# Mutating a nanobody against an Oceanospirillum WGR domain protein

The target was a WGR domain-containing protein from Oceanospirillum, possibly a single domain of it. The site spanned a face of β-strands, an adjacent helix and nearby loops, and the binder was a 123-residue nanobody.

Target sequence: MIVRWQNEHDYCLVHIHQDMFGDWLLTKAWGQIGTQFGGLTHSLMESYDEAVTLMESIGTVQESRGMKRILQLDDQEKAADLFSDLIKSGEIQPS

Starting nanobody: EVQLLESGGGEVQPGGSLRLSCAASGFTFRYTILSWYRQAPGKQREWVSTIVTPYLIFYAESVKGRFTISRDNAKNTLYLQMSSLRAEDTAVYYCAKHGGEIGFNFDSNVDYWGQGTLVTVKP

Predicted complex (target, then binder):
């Protein structure tokens, strides 16, 4: 699953995936659009449901800051491909 | 106690290859964000590469296409495969363990450093 929030200035991206060991992982990336400022965290989740709960909590905070959800992709294989493409294109890192 | 032990440094001809290793212990290796840094004589330490997952990897522009970071979670070992080496790659290379959050400037939140391994690319 990938979800992206943004406004005119900022973005936040969350990727939830299962690794080859069966562990659920949540990667959060955020930054300022058009700059190199931003960061990421990478966290082990106890379950998919815990990861989704954290993602929804992140989303509530982003939306309270005036950011809008502009992307959601739930298909795990398509989400992994899109996340890799966003990294390579610099969509996570402002150019 | 956290330990990071680099190896694989040495002398190499321009255009040559080396593989650096970083043996790690004292933390949960497979979920930890890990990086390579380097410091040339008389220069500030610079970021080289960061691995978050096998599919989320970052490189400094100066090494893109020549260096490959990887990790073997069964061996608790981080690698840096270096190829097409140049004189400007001469430096002490450091393995680094990050804490929680990293910035995209890649100079923040290093918890622990290795002692370094010297790579010398002959003129």
């Amino acid at each position: 699953m990938i979800v992206r929030w943004q406004n005119e200035h900022d973005y936040c991206l969350v990727h939830i995936h299962q690794d080859m060991f069966g562990d659920w992982l949540l990667t959060k990336a955020w930054g300022q659009i058009g700059t190199q400022f931003g960061g990421l965290t990478h966290s082990l989740m106890e379950s998919y449901d815990e990861a989704v709960t954290l993602m929804e909590s992140i989303g509530t905070v982003q939306e309270s800051r005036g950011m809008k959800r502009i992307l959601q992709l739930d298909d795990q294989e398509k989400a992994a491909d899109l996340f890799s493409d966003l990294i390579k294109s610099g969509e996570i890192q402002p150019s | 106690e956290v330990q990071l032990l680099e190896s694989g440094g040495g002398e190499v001809q321009p255009g040559g290859s080396l593989r650096l290793s970083c043996a790690a212990s004292g933390f949960t290796f497979r979920y930890t964000i890990l990086s390579w840094y380097r410091q040339a004589p008389g220069k500030q330490r610079e970021w080289v590469s960061t691995i978050v997952t096998p599919y989320l990897i970052f490189y400094a522009e100066s090494v893109k296409g020549r260096f490959t970071i990887s990790r073997d979670n069964a061996k608790n070992t981080l690698y840096l495969q270096m190829s097409s080496l140049r004189a400007e790659d001469t430096a002490v290379y450091y393995c680094a363990k990050h804490g929680g959050e990293i910035g995209f400037n890649f100079d923040s939140n290093v918890d622990y450093w290795g002692q370094g391994t010297l790579v010398t690319v002959k003129p």

All structures were modeled, so every effect on binding is a prediction rather than a measurement. Numbering is sequential along each chain, not by an antibody scheme, and residues belong to the nanobody unless marked as the target's. Each variant was compared with the parent sequence, the best design up to that point.

## 1. Positions 31, 57, 58 and 100

Phenylalanine in place of Tyr31, threonine in place of Ile57, tyrosine in place of Phe58 and arginine in place of Gly100 ranked lower. The pose changed. Lacking a hydroxyl, Phe31 lost the hydrogen bond to target Asp23, while Tyr58 left target Leu40 and Ile87 for target His42 and Ser95. A salt bridge from Arg100 to target Glu50 apparently did not compensate.

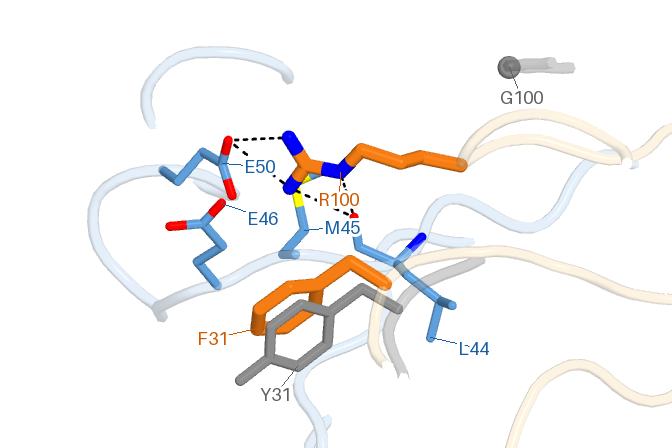
Phe31 and Arg100 (orange), with the old residues overlaid on the new pose (gray) and target Leu44, Glu46 and Glu50 (blue). Throughout, dashed lines are the polar contacts of just the one model drawn; the text goes by what most predictions agree on, which may be fewer bonds.

## 2. Positions 53, 56, 100 and 103

Serine in place of Thr53, isoleucine in place of Leu56, aspartate in place of Gly100 and alanine in place of Gly103 were predicted to improve binding. In CDR2, Ile56 kept target Phe83 and Ile87 and added target Thr27. In CDR3, Asp100 gained a backbone hydrogen bond with target His42, perhaps because replacing glycine steadied the loop. Ser53 and Ala103 made little contact, but no mutation was isolated. This variant became the parent sequence.

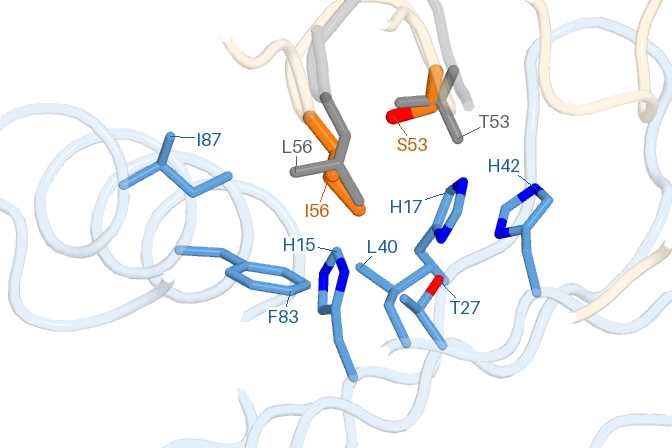
Ile56 and Ser53, with target His17, Thr27, Phe83 and Ile87.

## 3. Positions 103 and 104

With valine in place of Ala103 and leucine in place of Phe104, the variant ranked far lower. Position 103 remained marginal. Phe104 had lain over target Gly38 and Gly39, whose exposed backbone suits a flat ring. Leu104 shifted toward target Phe37 and Pro94 and lost the backbone hydrogen bond to target Gly38.

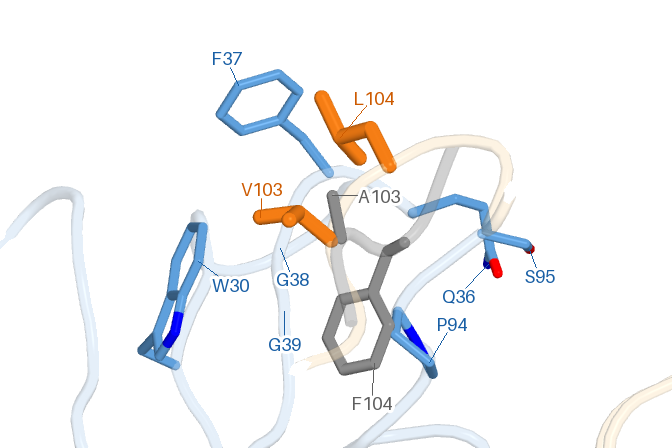
Leu104 and Val103, with target Phe37, Gly38 and Pro94 and the old binder overlaid on the new pose.

## 4. Positions 31 and 55

Tryptophan in place of Tyr31 and histidine in place of Tyr55 were predicted to impair binding severely. Tyr31 had hydrogen-bonded to target Asp19 and Asp23, and Tyr55 had rested against target His17 and Ala80. The variant could not be placed reliably, leaving the cause unresolved.

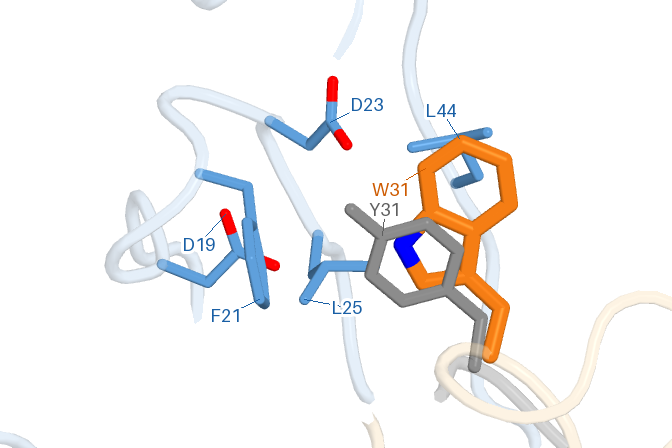
Trp31 laid onto the parent pose, with target Asp19, Asp23 and Leu25.

## 5. Positions 31, 33, 55 and 104

Histidine in place of Tyr31, proline in place of Ile33, phenylalanine in place of Tyr55 and tyrosine in place of Phe104 ranked far lower. His31 preserved the bonds to the target aspartates, and Phe55 stayed against target Ala80. However, Pro33 lost target His42, and Tyr104 traded its backbone bond with target Gly38 for bonds to target Tyr11 and Ile92. Asp100 also lost its backbone bond, suggesting disturbed CDR3 pairing.

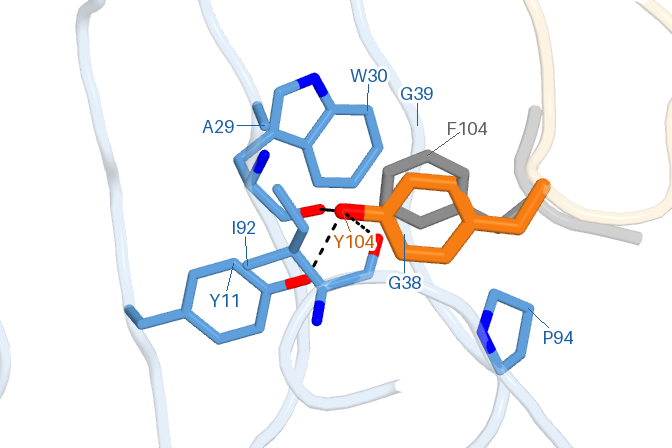
Tyr104, with target Tyr11, Gly38 and Ile92.

## 6. Positions 31 and 53

Histidine in place of Tyr31 and isoleucine in place of Ser53 were predicted to improve binding greatly. His31 retained hydrogen bonds to target Asp19 and Asp23. Ile53 reached target His17, plausibly covering ring surface that serine could not. Arg30 gained a salt bridge to target Asp19, and Tyr55 a hydrogen bond to target His15. Both mutations were carried forward, their separate contributions unknown.

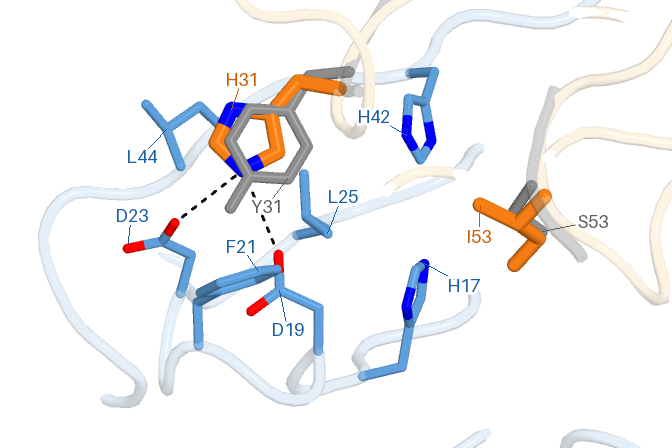
His31 and Ile53, with target His17, Asp19 and Asp23.

## 7. Positions 30, 55, 100 and 102

Tryptophan in place of Arg30, asparagine in place of Tyr55, glutamate in place of Asp100 and leucine in place of Ile102 ranked far lower. No dependable complex emerged. Removing the CDR1 charge that had paired with target Asp19 and Asp23 was one possible cause.

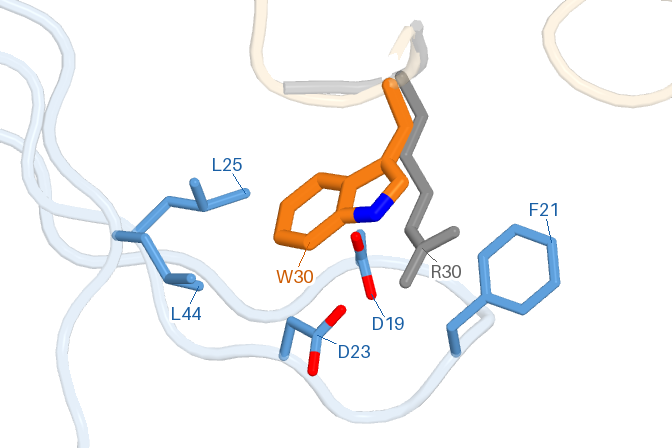
Trp30 laid onto the parent pose, with target Asp19, Phe21 and Asp23.

## 8. Positions 57, 58, 100 and 102

A variant with aspartate in place of both Ile57 and Phe58, methionine in place of Asp100 and glutamate in place of Ile102 ranked far lower. Its placement was uncertain. Phe58 and Ile102 had both covered target Leu40, a nonpolar surface where carboxylates would probably be costly to bury.

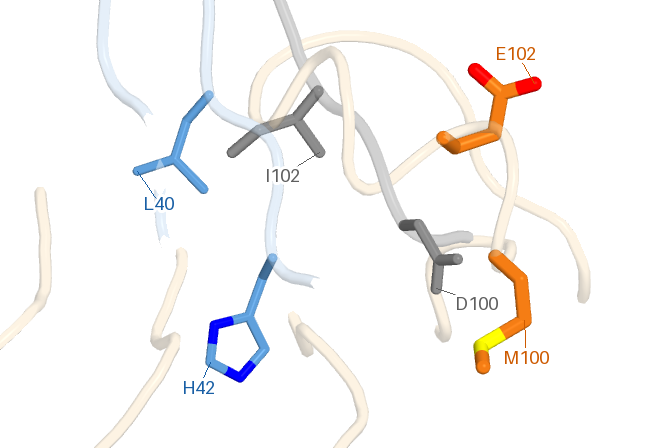
Met100 and Glu102 laid onto the parent pose, with target Leu40 and His42.

## 9. Positions 32 and 102

Serine in place of Thr32 and valine in place of Ile102 left predicted binding essentially unchanged. Neither residue at position 32 engaged the target consistently. Val102 lost side-chain contact with target Leu40 but kept the backbone hydrogen bond, which may have mattered more. The parent sequence was retained.

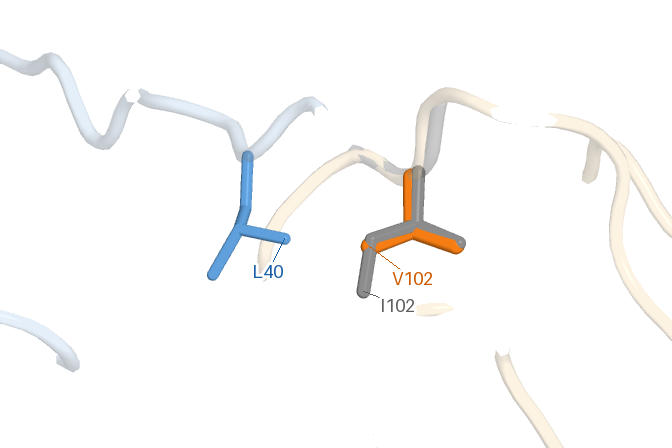
Val102, with target Leu40.

## 10. Positions 30 and 33

Lysine in place of Arg30 and valine in place of Ile33 were predicted to impair binding. Lys30 paired with target Asp23 but not target Asp19, perhaps because it lacked arginine's broad guanidinium group. Val33 still touched target His42, although Asp100 lost its backbone bond there and Ile102 its packing against target Leu40.

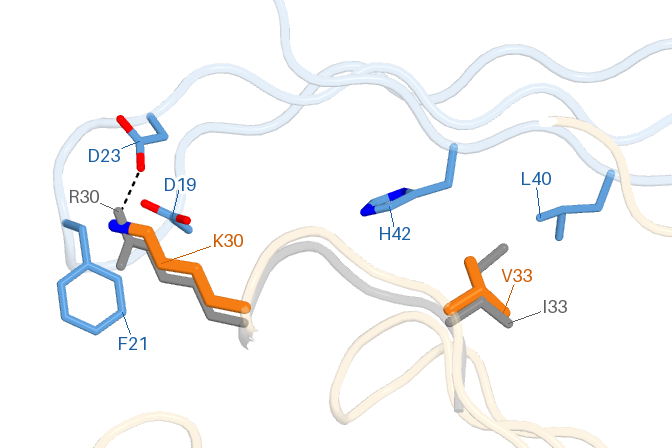
Lys30 and Val33, with target Asp19, Asp23 and His42.

## 11. Positions 56 and 100

Restoring leucine in place of Ile56 and glycine in place of Asp100 gave a variant that ranked far lower. Leu56 met the same target residues as isoleucine. Gly100 lost the backbone bond to target His42, and Arg30 its bridge to target Asp19. Glycine's flexibility was a plausible cause, though leucine could have contributed.

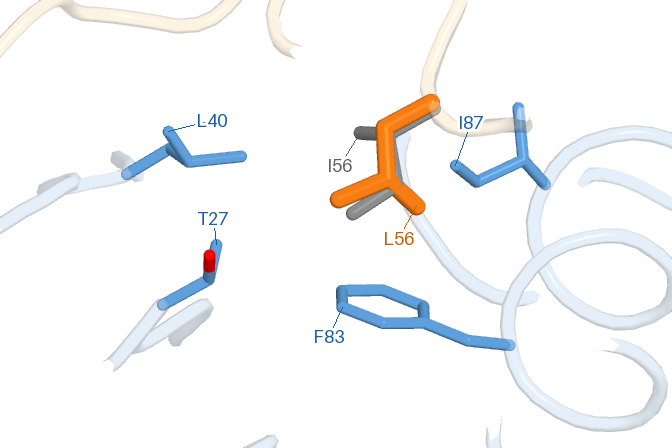
Leu56, with target Thr27, Phe83 and Ile87.

## 12. Positions 30, 53, 55 and 106

Asparagine in place of Arg30, tyrosine in place of Ile53, arginine in place of Tyr55 and valine in place of Phe106 were predicted to impair binding sharply. The replaced residues had engaged target Asp19, Asp23, His17, His15 and Gln93. Without a trustworthy pose, the loss could not be apportioned.

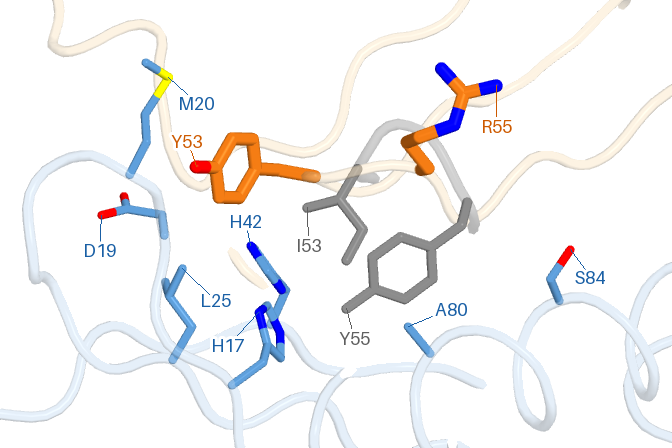
Tyr53 and Arg55 laid onto the parent pose, with target His17, Ala80 and Ser84.

## 13. Positions 30, 52, 55 and 100

Lysine in place of Arg30, histidine in place of Val52, glutamine in place of Tyr55 and tyrosine in place of Asp100 ranked far lower. The modeled arrangement was unreliable. Val52 had fitted against target Leu40 and His42, where a larger, polar ring may have been hard to accommodate.

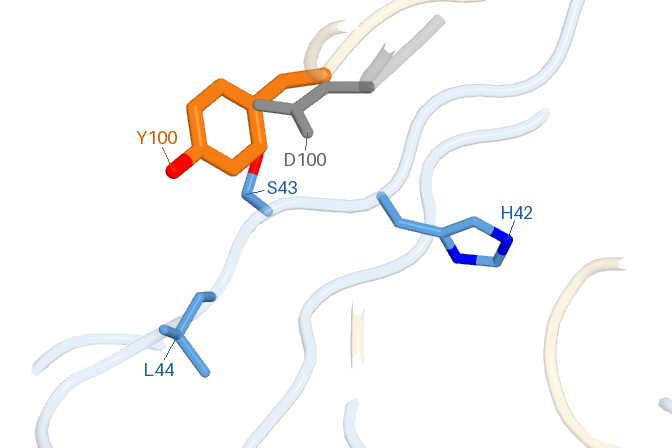
Tyr100, with target His42, Ser43 and Leu44.

## 14. Positions 55 and 101

With asparagine in place of Tyr55 and leucine in place of Glu101, the variant ranked far lower. It had no convincing pose. Asparagine probably could not span target His15 and Ala80 as tyrosine had, though replacing Glu101 beside target Thr41 may also have mattered.

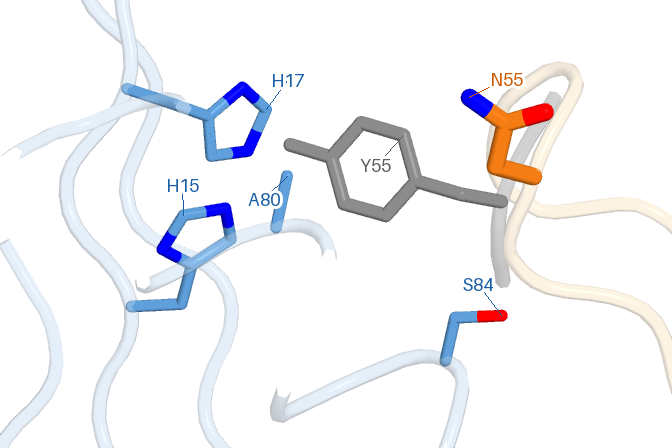
Asn55 laid onto the parent pose, with target His15 and Ala80.

## 15. Positions 100 and 109

Threonine in place of Asp100 and glycine in place of Asn109 were predicted to improve binding. Thr100 kept the backbone bond to target His42, so that bond needed no negative charge. Position 109 had no lasting contact before or after, while framework Glu61 regained a hydrogen bond to target Ser95. The contacts did not clearly explain the gain, though threonine's preference for extended backbones may have helped. This variant became the parent sequence.

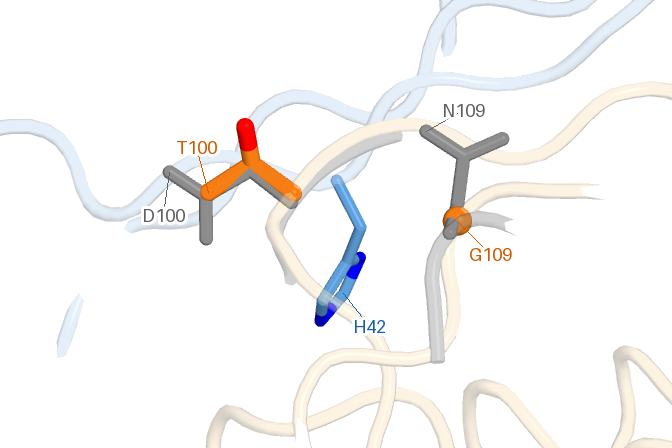
Thr100 and Gly109, with target His42.

## 16. Positions 31, 53, 56 and 100

Tyrosine in place of His31, threonine in place of Ile53, leucine in place of Ile56 and glycine in place of Thr100 ranked far lower. All were starting residues. Tyr31 kept histidine's contacts, but Thr53 only grazed target His17, Leu56 lost target Thr27, and Gly100 lost the backbone bond to target His42.

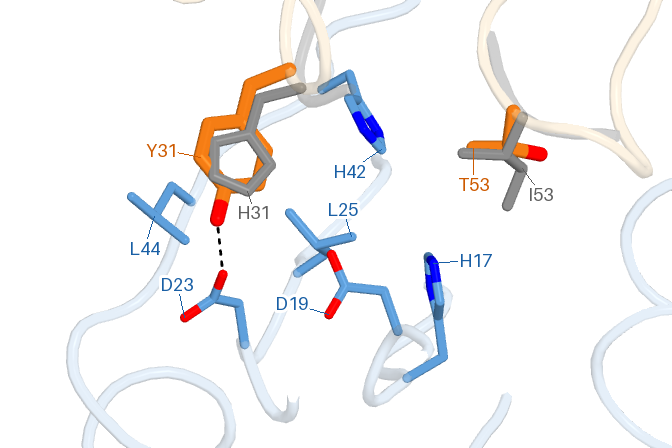
Tyr31 and Thr53, with target His17, Asp23 and His42.

## The resulting design and the target's preferences

Variant 15 was the best overall and ranked far higher than the start. It carried the new residues His31, Ile53, Ile56, Thr100, Ala103 and Gly109.

Final nanobody: EVQLLESGGGEVQPGGSLRLSCAASGFTFRHTILSWYRQAPGKQREWVSTIVIPYIIFYAESVKGRFTISRDNAKNTLYLQMSSLRAEDTAVYYCAKHGTEIAFNFDSGVDYWGQGTLVTVKP

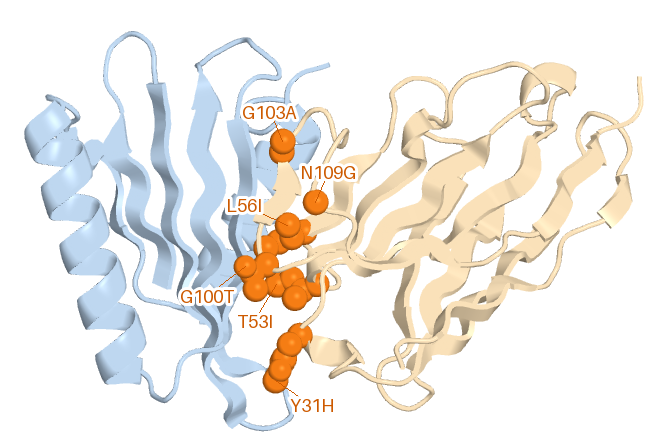
The final complex, with the target pale blue, the nanobody pale orange and side chains that differ from the start as orange spheres.

The predictions favored a CDR3 whose backbone at positions 100, 102 and 104 paired with target His42, Leu40 and Gly38, respectively. Threonine or aspartate suited position 100, isoleucine or valine position 102, and phenylalanine position 104.

In CDR1, they favored arginine at 30 and a hydrogen-bonding ring such as histidine at 31, facing target Asp19 and Asp23. In CDR2, they favored nonpolar Val52, Ile53, Ile56 and Phe58 across the target's strands and helix, with Tyr55 spanning target His15 and Ala80.

Because mutations came in groups, the cautions remain inferences. The predictions argued against glycine at 100, replacing Arg30, Tyr55 or Phe104, and putting acidic side chains against target Leu40.